Mutating a nanobody against thioredoxin

The target was thioredoxin from Gammaproteobacteria: MGIDGERYISGDNMKSLLKFEADWCGPCQQLKPIVKQHISDHPDVVLDTVNVDDPQRADLVVEHGVRAIPTLVLLEDGEVKARHQSTLPAPQLDVFVSQ

The starting nanobody, numbered sequentially along its chain, was: EVQLQASGGGLVQPGGSLRLSCAASGIIISSIVMSWYRQAPGKQREVVATIYVDGSTKYQDSVEGRFTISRDMAKNTVYLQMNSLKPEDTAVYFCNAIDVANGNLIYWGQGTQVTVSS

In silico complex, binder last:
């Protein structure tokens, strides 16, 4: 009985957080535990980590107009709601994602 | 003002060679991560080769062994040596820089056309 309910829920209220980063990026390493904790506390938010060195994900850097790393892009139902350049502390991440 | 000037594209037969150049001004290439990207008609832009601050390199699987990224610090220029060219390599090639010393800001050069056809 739960099969049809899954189709009605998926994608309609989905909040996604795109995180653009690289392994050699110091501020990216500072942001990692902050985002990890936020996602752990908010299971309704889907994290997609985009490594700028990944050949198969490079077009996302262009698509989202990423001008620096780290960059966070907040999506709701596939539409860009907000973006943020640089690292940020946990309270500011909470505000950013709540938009 | 940061500028990346890509050049060296052209028409070449299959099996031929070209060398692309990306001359940088307004930044010093020893402090940046430089990449070559390409975009074929109707396809998404993809990274082809990267040279990191420490001089190490990474290549897309389809070009490894045929392409070599290198840099000349005296000329503040990054190169892409392209050997054994195939029709599939036909694309506009762009250089890209990430300035590690200045906020990891990302810069793009204008493209240079590479056409491989018989």
């Amino acid at each position: 009985m739960g099969i049809d309910g899954e189709r009605y829920i998926s994608g309609d209220n989905m909040k996604s957080l795109l995180k653009f980063e690289a392994d050699w990026c110091g501020p990216c390493q500072q942001l990692k535990p902050i985002v990890k904790q936020h996602i752990s506390d908010h299971p309704d938010v889907v994290l997609d980590t985009v490594n700028v060195d990944d050949p198969q994900r490079a077009d996302l850097v262009v698509e989202h107009g990423v001008r620096a790393i780290p960059t966070l892009v907040l999506l709701e139902d596939g539409e860009v709601k907000a973006r943020h350049q640089s690292t940020l502390p946990a309270p500011q991440l909470d505000v950013f994602v709540s938009q | 003002e940061v500028q990346l000037q890509a050049s060296g594209g052209g028409l070449v037969q299959p099996g031929g060679s070209l060398r692309l150049s990306c001359a940088a001004s307004g930044i010093i290439i020893s402090s940046i991560v430089m990449s070559w990207y390409r975009q074929a008609p109707g396809k998404q832009r993809e990274v082809v080769a990267t040279i990191y601050v420490d001089g190490s390199t990474k290549y897309q699987d389809s070009v490894e062994g045929r392409f070599t990224i290198s840099r000349d610090m005296a000329k503040n220029t990054v190169y892409l040596q392209m050997n054994s060219l195939k029709p599939e390599d036909t694309a506009v090639y762009f250089c890209n820089a990430i300035d590690v010393a200045n906020g990891n800001l990302i810069y793009w050069g204008q493209g240079t056309q590479v056409t491989v056809s018989s």

All structures and outcomes here were computed predictions, and none was checked by experiment.

Round 1 changed Y to H at position 52, in the nanobody's CDR2. The tyrosine had rested against target W24 and D53 and hydrogen-bonded to D53. The mutation yielded a binder predicted to grip the target more firmly. Histidine kept the hydrogen bond without the packing, so a smaller polar ring may have been a better fit beside the aspartate. This became the parent sequence, meaning the best design so far and the base for further mutations.

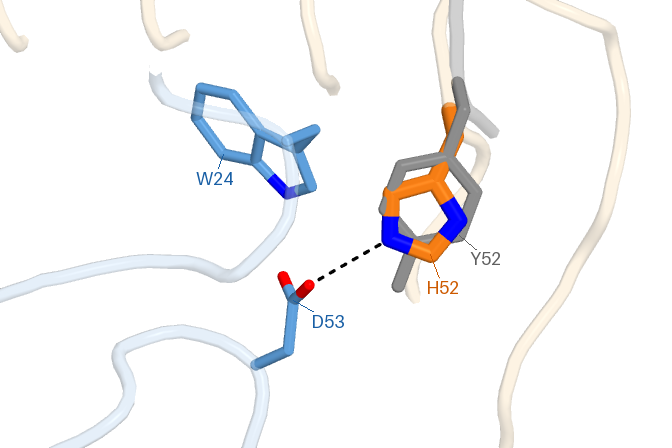
Y to H at position 52, with the old side chain in gray, the new one in orange, and target W24 and D53 in blue. Dashes in these pictures mark polar contacts in a single prediction; the description keeps to bonds found in a majority of the models.

Round 2 tried I to E at position 106, in CDR3. The isoleucine had lain along target V66, R67 and A68, with a backbone-to-backbone hydrogen bond to R67. The parent sequence was predicted to remain the better binder by far. The variant could not be placed reliably on the target, possibly because a charge was costly to bury against this largely nonpolar patch.

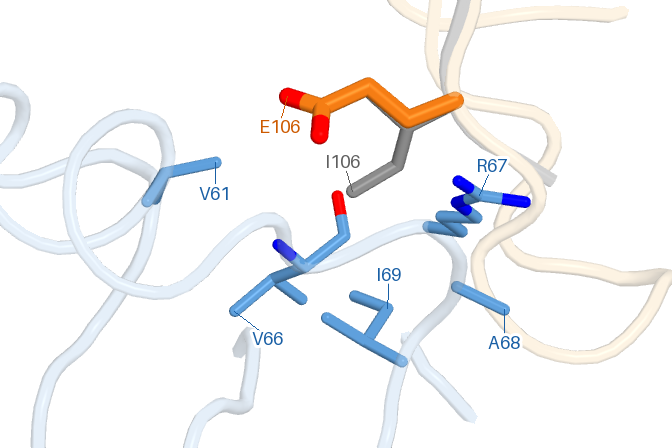
I to E at position 106, overlaid on the parent's pose beside target V66, R67 and A68.

Round 3 changed V to I at position 100, where the CDR3 valine had touched target W24. Taken on its own, the mutation appeared to disfavor modelled binding strongly. No dependable binding arrangement emerged, though the result suggested little room for an extra carbon beside the tryptophan.

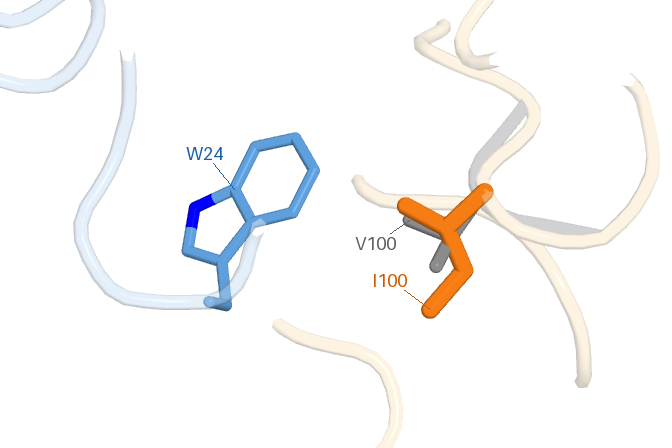
V to I at position 100, beside target W24.

Round 4 changed N to G at position 104, in CDR3. The asparagine had leaned on target I69 and hydrogen-bonded to its backbone through both main chain and side chain. With glycine, the predicted complex seemed much more loosely bound. Its geometry was uncertain, but glycine would have removed the side-chain contacts and may have made the loop floppier.

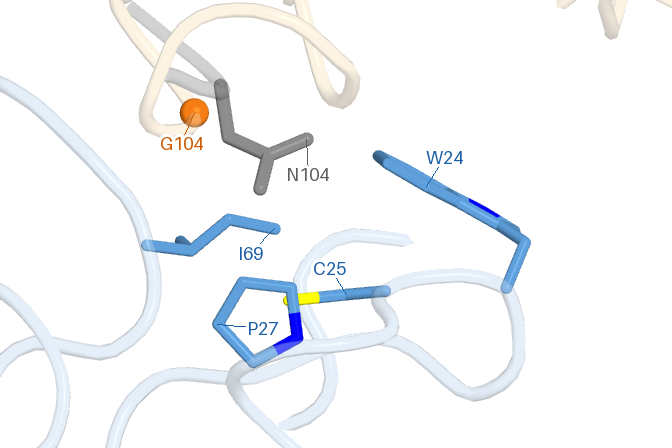
N to G at position 104, near target W24, C25, P27 and I69.

Round 5 tried V to D at position 100, replacing the valine against target W24. The predicted effect was weaker binding. No trustworthy contacts could be assigned, but aspartate was probably a poor partner for the tryptophan's nonpolar face.

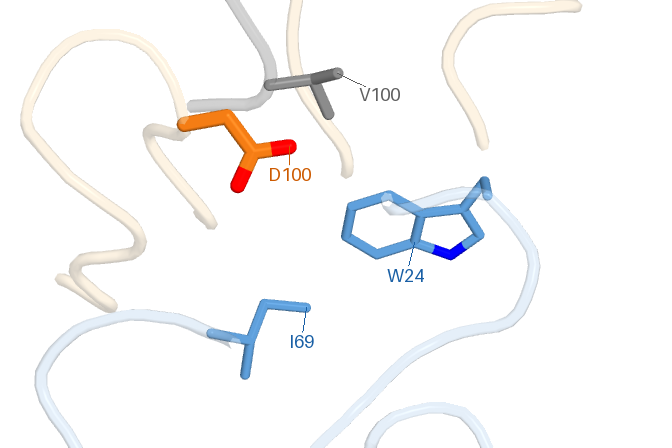
V to D at position 100, overlaid on the parent's pose near target W24 and I69.

Round 6 changed I to S at position 106, the residue lying along target V66 through A68. This yielded a binder expected to hold on far less firmly than the parent sequence. Its placement was unresolved, and a small polar serine presumably could not fill the isoleucine's space.

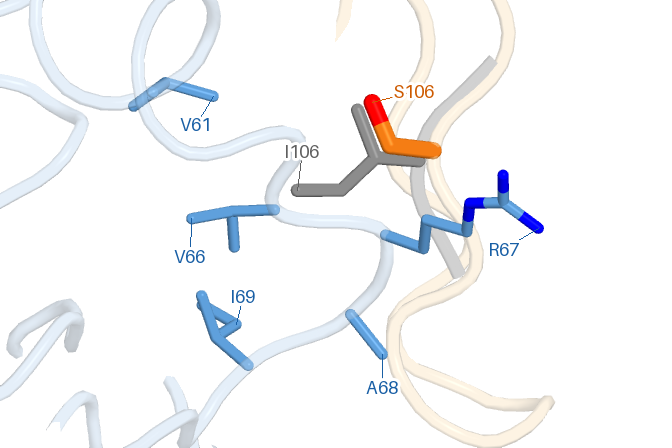
I to S at position 106, overlaid on the parent's pose beside target V66 through I69.

Round 7 tried I to N at position 106, against the same target stretch. The parent sequence stayed well ahead in predicted binding. The variant had no reliable placement. Because asparagine is nearer to isoleucine in size, its polarity or shape seemed the likelier problem.

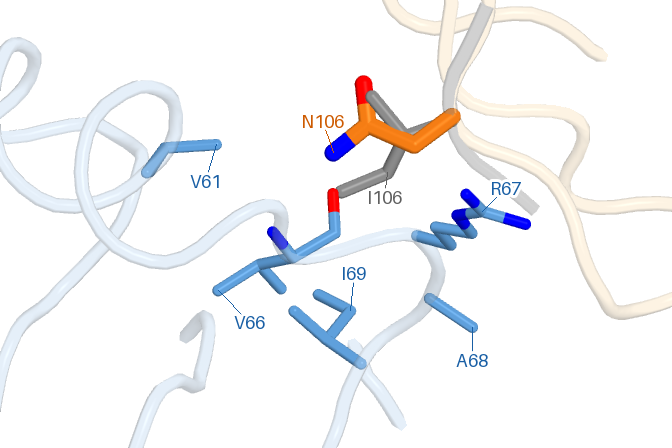
I to N at position 106, overlaid on the parent's pose beside target V66 through I69.

Round 8 changed I to V at position 106, trimming a carbon from the side chain on target V66, R67 and A68. By itself, this appeared to be very unfavorable for computed binding. The complex was again poorly defined. Valine is also nonpolar and branched, so the site probably depended on isoleucine's reach as well as its chemistry.

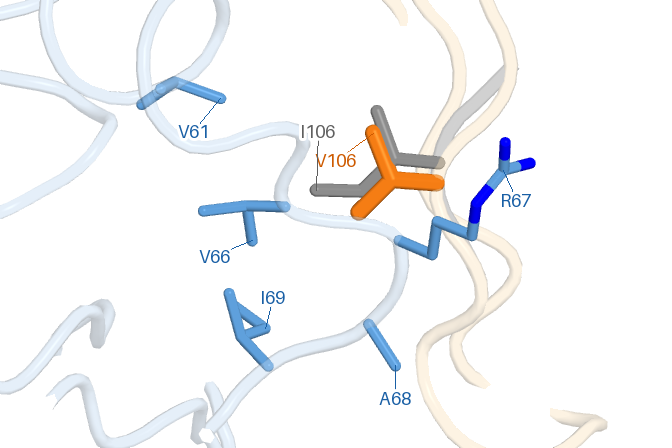
I to V at position 106, near target V61 and V66 through I69.

Round 9 changed L to F at position 105, a CDR3 residue that had only grazed target R67 and A68. With phenylalanine, the modelled complex seemed about as tightly bound. The ring settled against target A68, but that contact apparently added little, and the parent sequence kept its leucine.

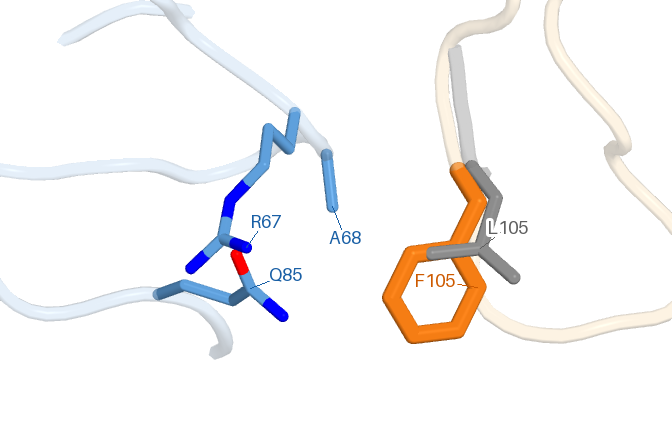
L to F at position 105, near target R67, A68 and Q85.

Round 10 tried I to Q at position 106, replacing the isoleucine along target V66 through A68. The expected effect was much weaker binding. No convincing arrangement was found, and length evidently did not make up for a polar tip and a different shape.

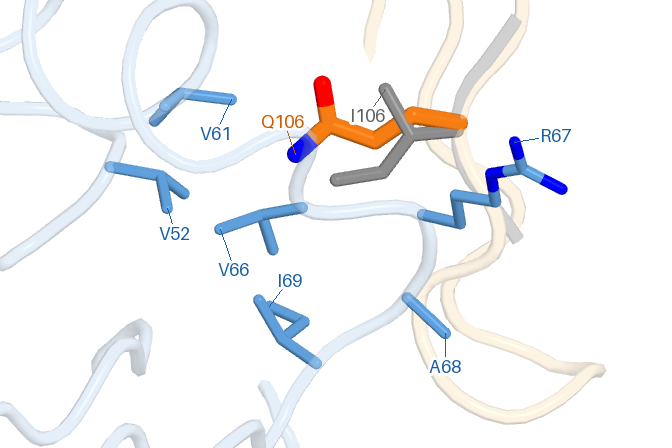
I to Q at position 106, overlaid on the parent's pose near target V52, V61 and V66 through I69.

Round 11 changed V to Y at position 100, where valine had met target W24. The resulting binder was predicted to grip far less firmly than the parent sequence. Its contacts were uncertain, but together with the isoleucine and aspartate results, this pointed to a tight spot suited to a small nonpolar residue.

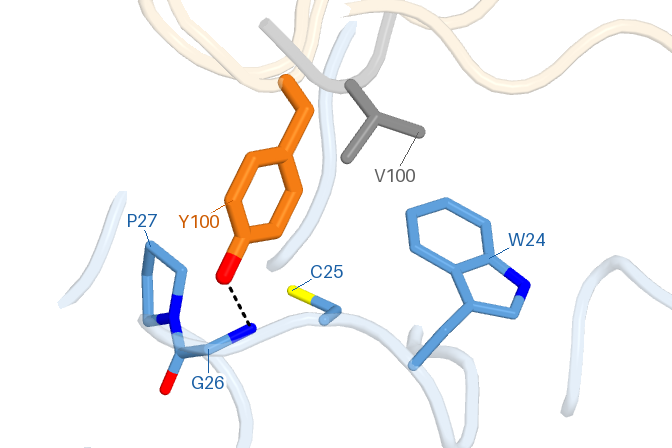
V to Y at position 100, near target W24 through P27.

Round 12 tried N to Y at position 104, replacing the asparagine that had touched and hydrogen-bonded to target I69. The parent sequence was outperformed by a wide margin in predicted binding. Tyrosine gave up the side-chain hydrogen bond to I69, kept the backbone bond and packing there, and also reached target W24, C25 and P27. Its ring probably helped by covering this nonpolar surface around the active-site cysteines. Y104 joined H52 in the parent sequence.

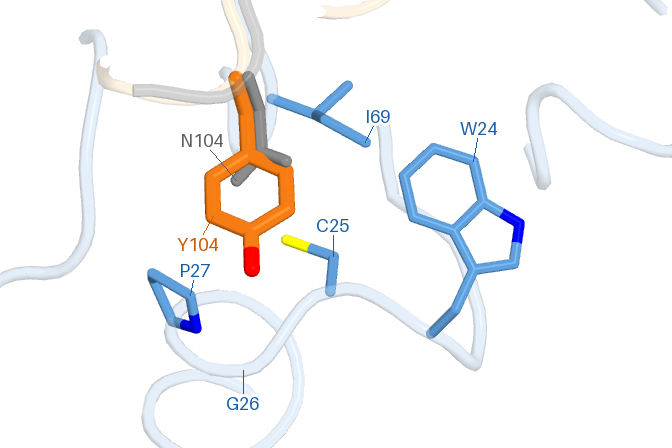
N to Y at position 104, beside target W24 through P27 and I69.

Round 13 repeated I to E at position 106, now with Y104 present and the isoleucine still on target V66 through A68. On its own, the mutation appeared to disfavor predicted binding heavily. The variant again lacked a dependable placement, suggesting that the tyrosine could not compensate for losing I106.

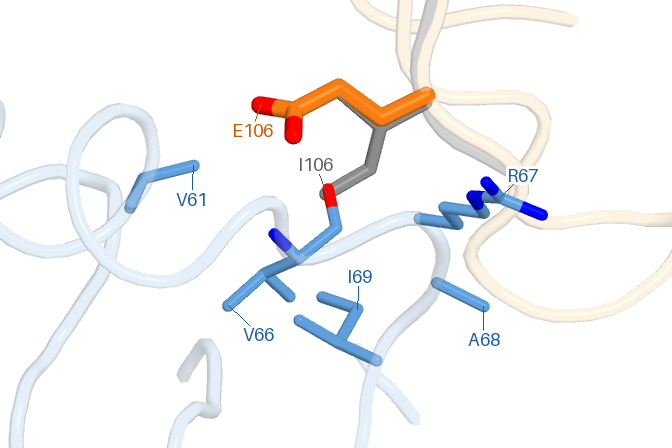
I to E at position 106, overlaid on the parent's pose near target V61 and V66 through I69.

Round 14 changed I to S at position 32, a CDR1 residue with no consistent target contact. With serine, the predicted complex seemed more tightly bound. Serine made no lasting contact either, so the contacts did not explain the gain. S32 was carried forward.

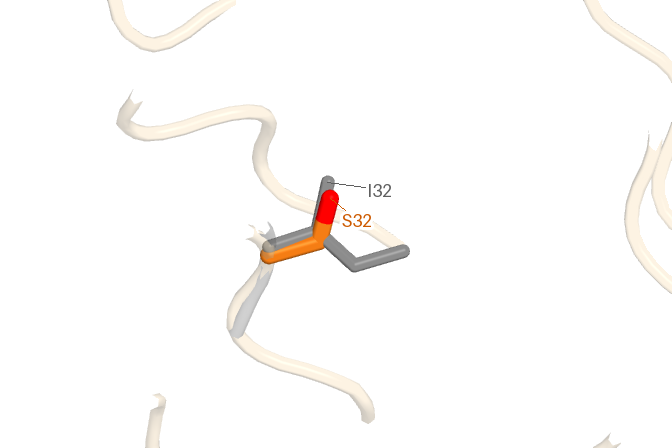
I to S at position 32, with no target residue near enough to draw.

Round 15 changed Y to N at position 104, swapping the ring on target W24, C25, P27 and I69 for the original residue. The computed effect was weaker binding. Asparagine recovered its side-chain hydrogen bond but touched only I69, supporting the idea that broad packing was worth more than that bond. Y104 stayed.

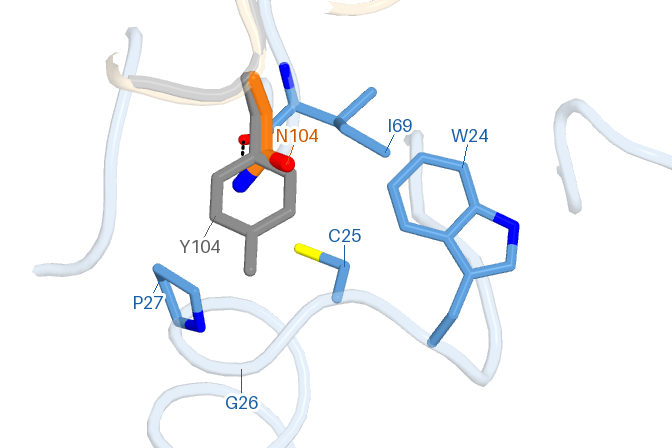
Y to N at position 104, beside target W24 through P27 and I69.

Round 16 tried I to T at position 28, in CDR1, where isoleucine had made no regular contact with the target. This yielded a binder predicted to grip about as firmly as the parent sequence. Threonine also stayed out of the interface, which probably explained the indifference, and it was not kept.

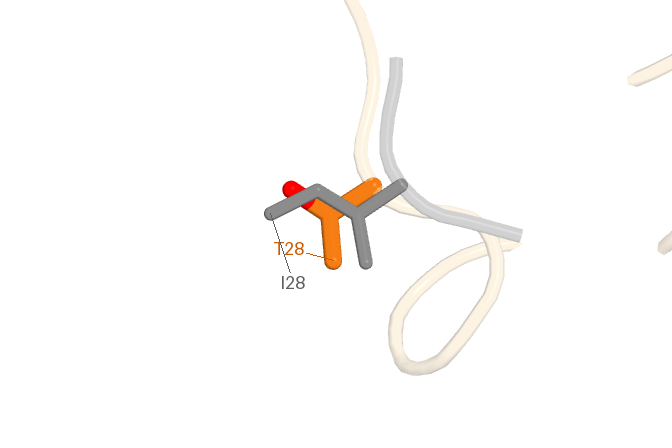
I to T at position 28, with no target residue near enough to draw.

Round 17 changed K to L at position 58, where the CDR2 lysine had only brushed target D53. The variant surpassed the parent sequence in predicted binding. Leucine sat against D53, and that close fit may have offered more than a flexible lysine did, despite the lysine's complementary charge. L58 entered the parent sequence.

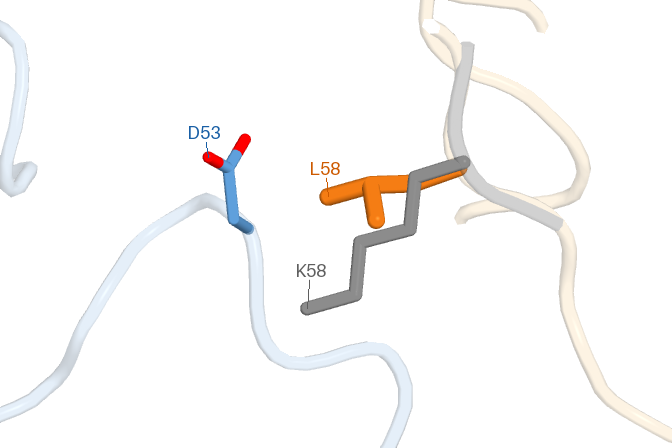
K to L at position 58, beside target D53.

Round 18 changed V to I at position 33, where the CDR1 valine had pressed against target W24. Taken alone, the mutation appeared to disfavor modelled binding sharply, and it was dropped. Isoleucine still touched W24, so the contacts left the loss unexplained, although crowding was plausible.

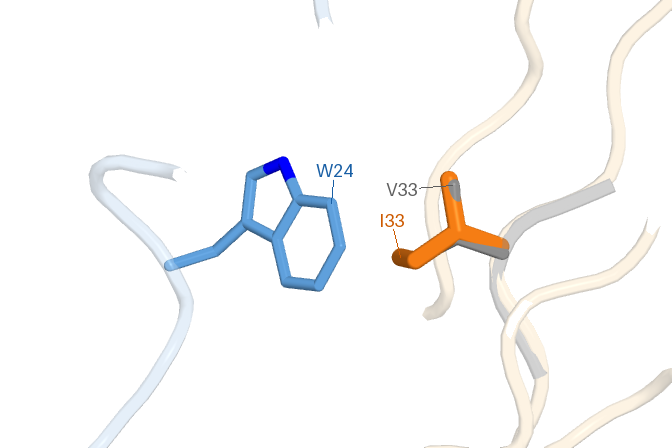
V to I at position 33, beside target W24.

The best design overall carried S32, H52, L58 and Y104, and was predicted to bind far better than the starting nanobody: EVQLQASGGGLVQPGGSLRLSCAASGIIISSSVMSWYRQAPGKQREVVATIHVDGSTLYQDSVEGRFTISRDMAKNTVYLQMNSLKPEDTAVYFCNAIDVANGYLIYWGQGTQVTVSS

Its interface was modelled with confidence. In that complex, binder H52 touched target W24 while bonding to D53, and binder Y104 also hydrogen-bonded to the backbone of target G26.

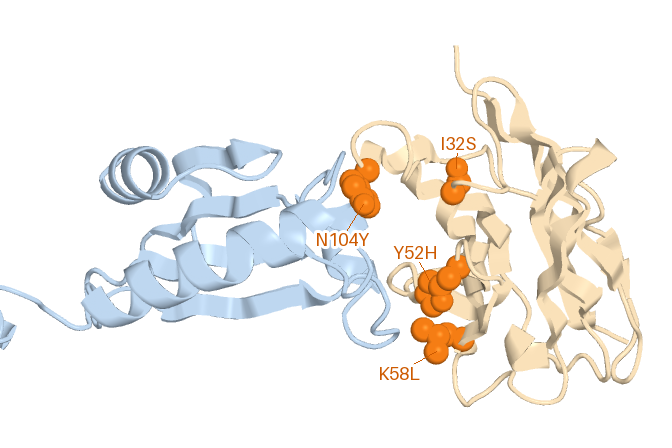
The whole final complex, with the target in pale blue, the binder in pale orange and the mutated side chains as orange spheres.

The predictions favored a binder that enclosed target W24 with V33, H52, I98, V100 and Y104, while pairing the backbones of Y104 and I106 with target I69 and R67. Position 104 did best with an aromatic ring, and position 106 with isoleucine. Beside target D53, a hydrogen-bonding histidine at 52 and a leucine at 58 were preferred, and serine at 32 helped for no visible reason. Binder framework residues Y37, Q44, R45, V47 and W108 covered target P55, A58, D59 and V62, but like I98 they were never varied. The predictions argued against extra bulk at 33 or 100, aspartate at 100, glycine at 104, and shorter, polar or acidic side chains at 106. Even swaps between valine and isoleucine were costly in predicted binding at 33, 100 and 106, so this surface seemed to demand a close match in shape as well as nonpolar character.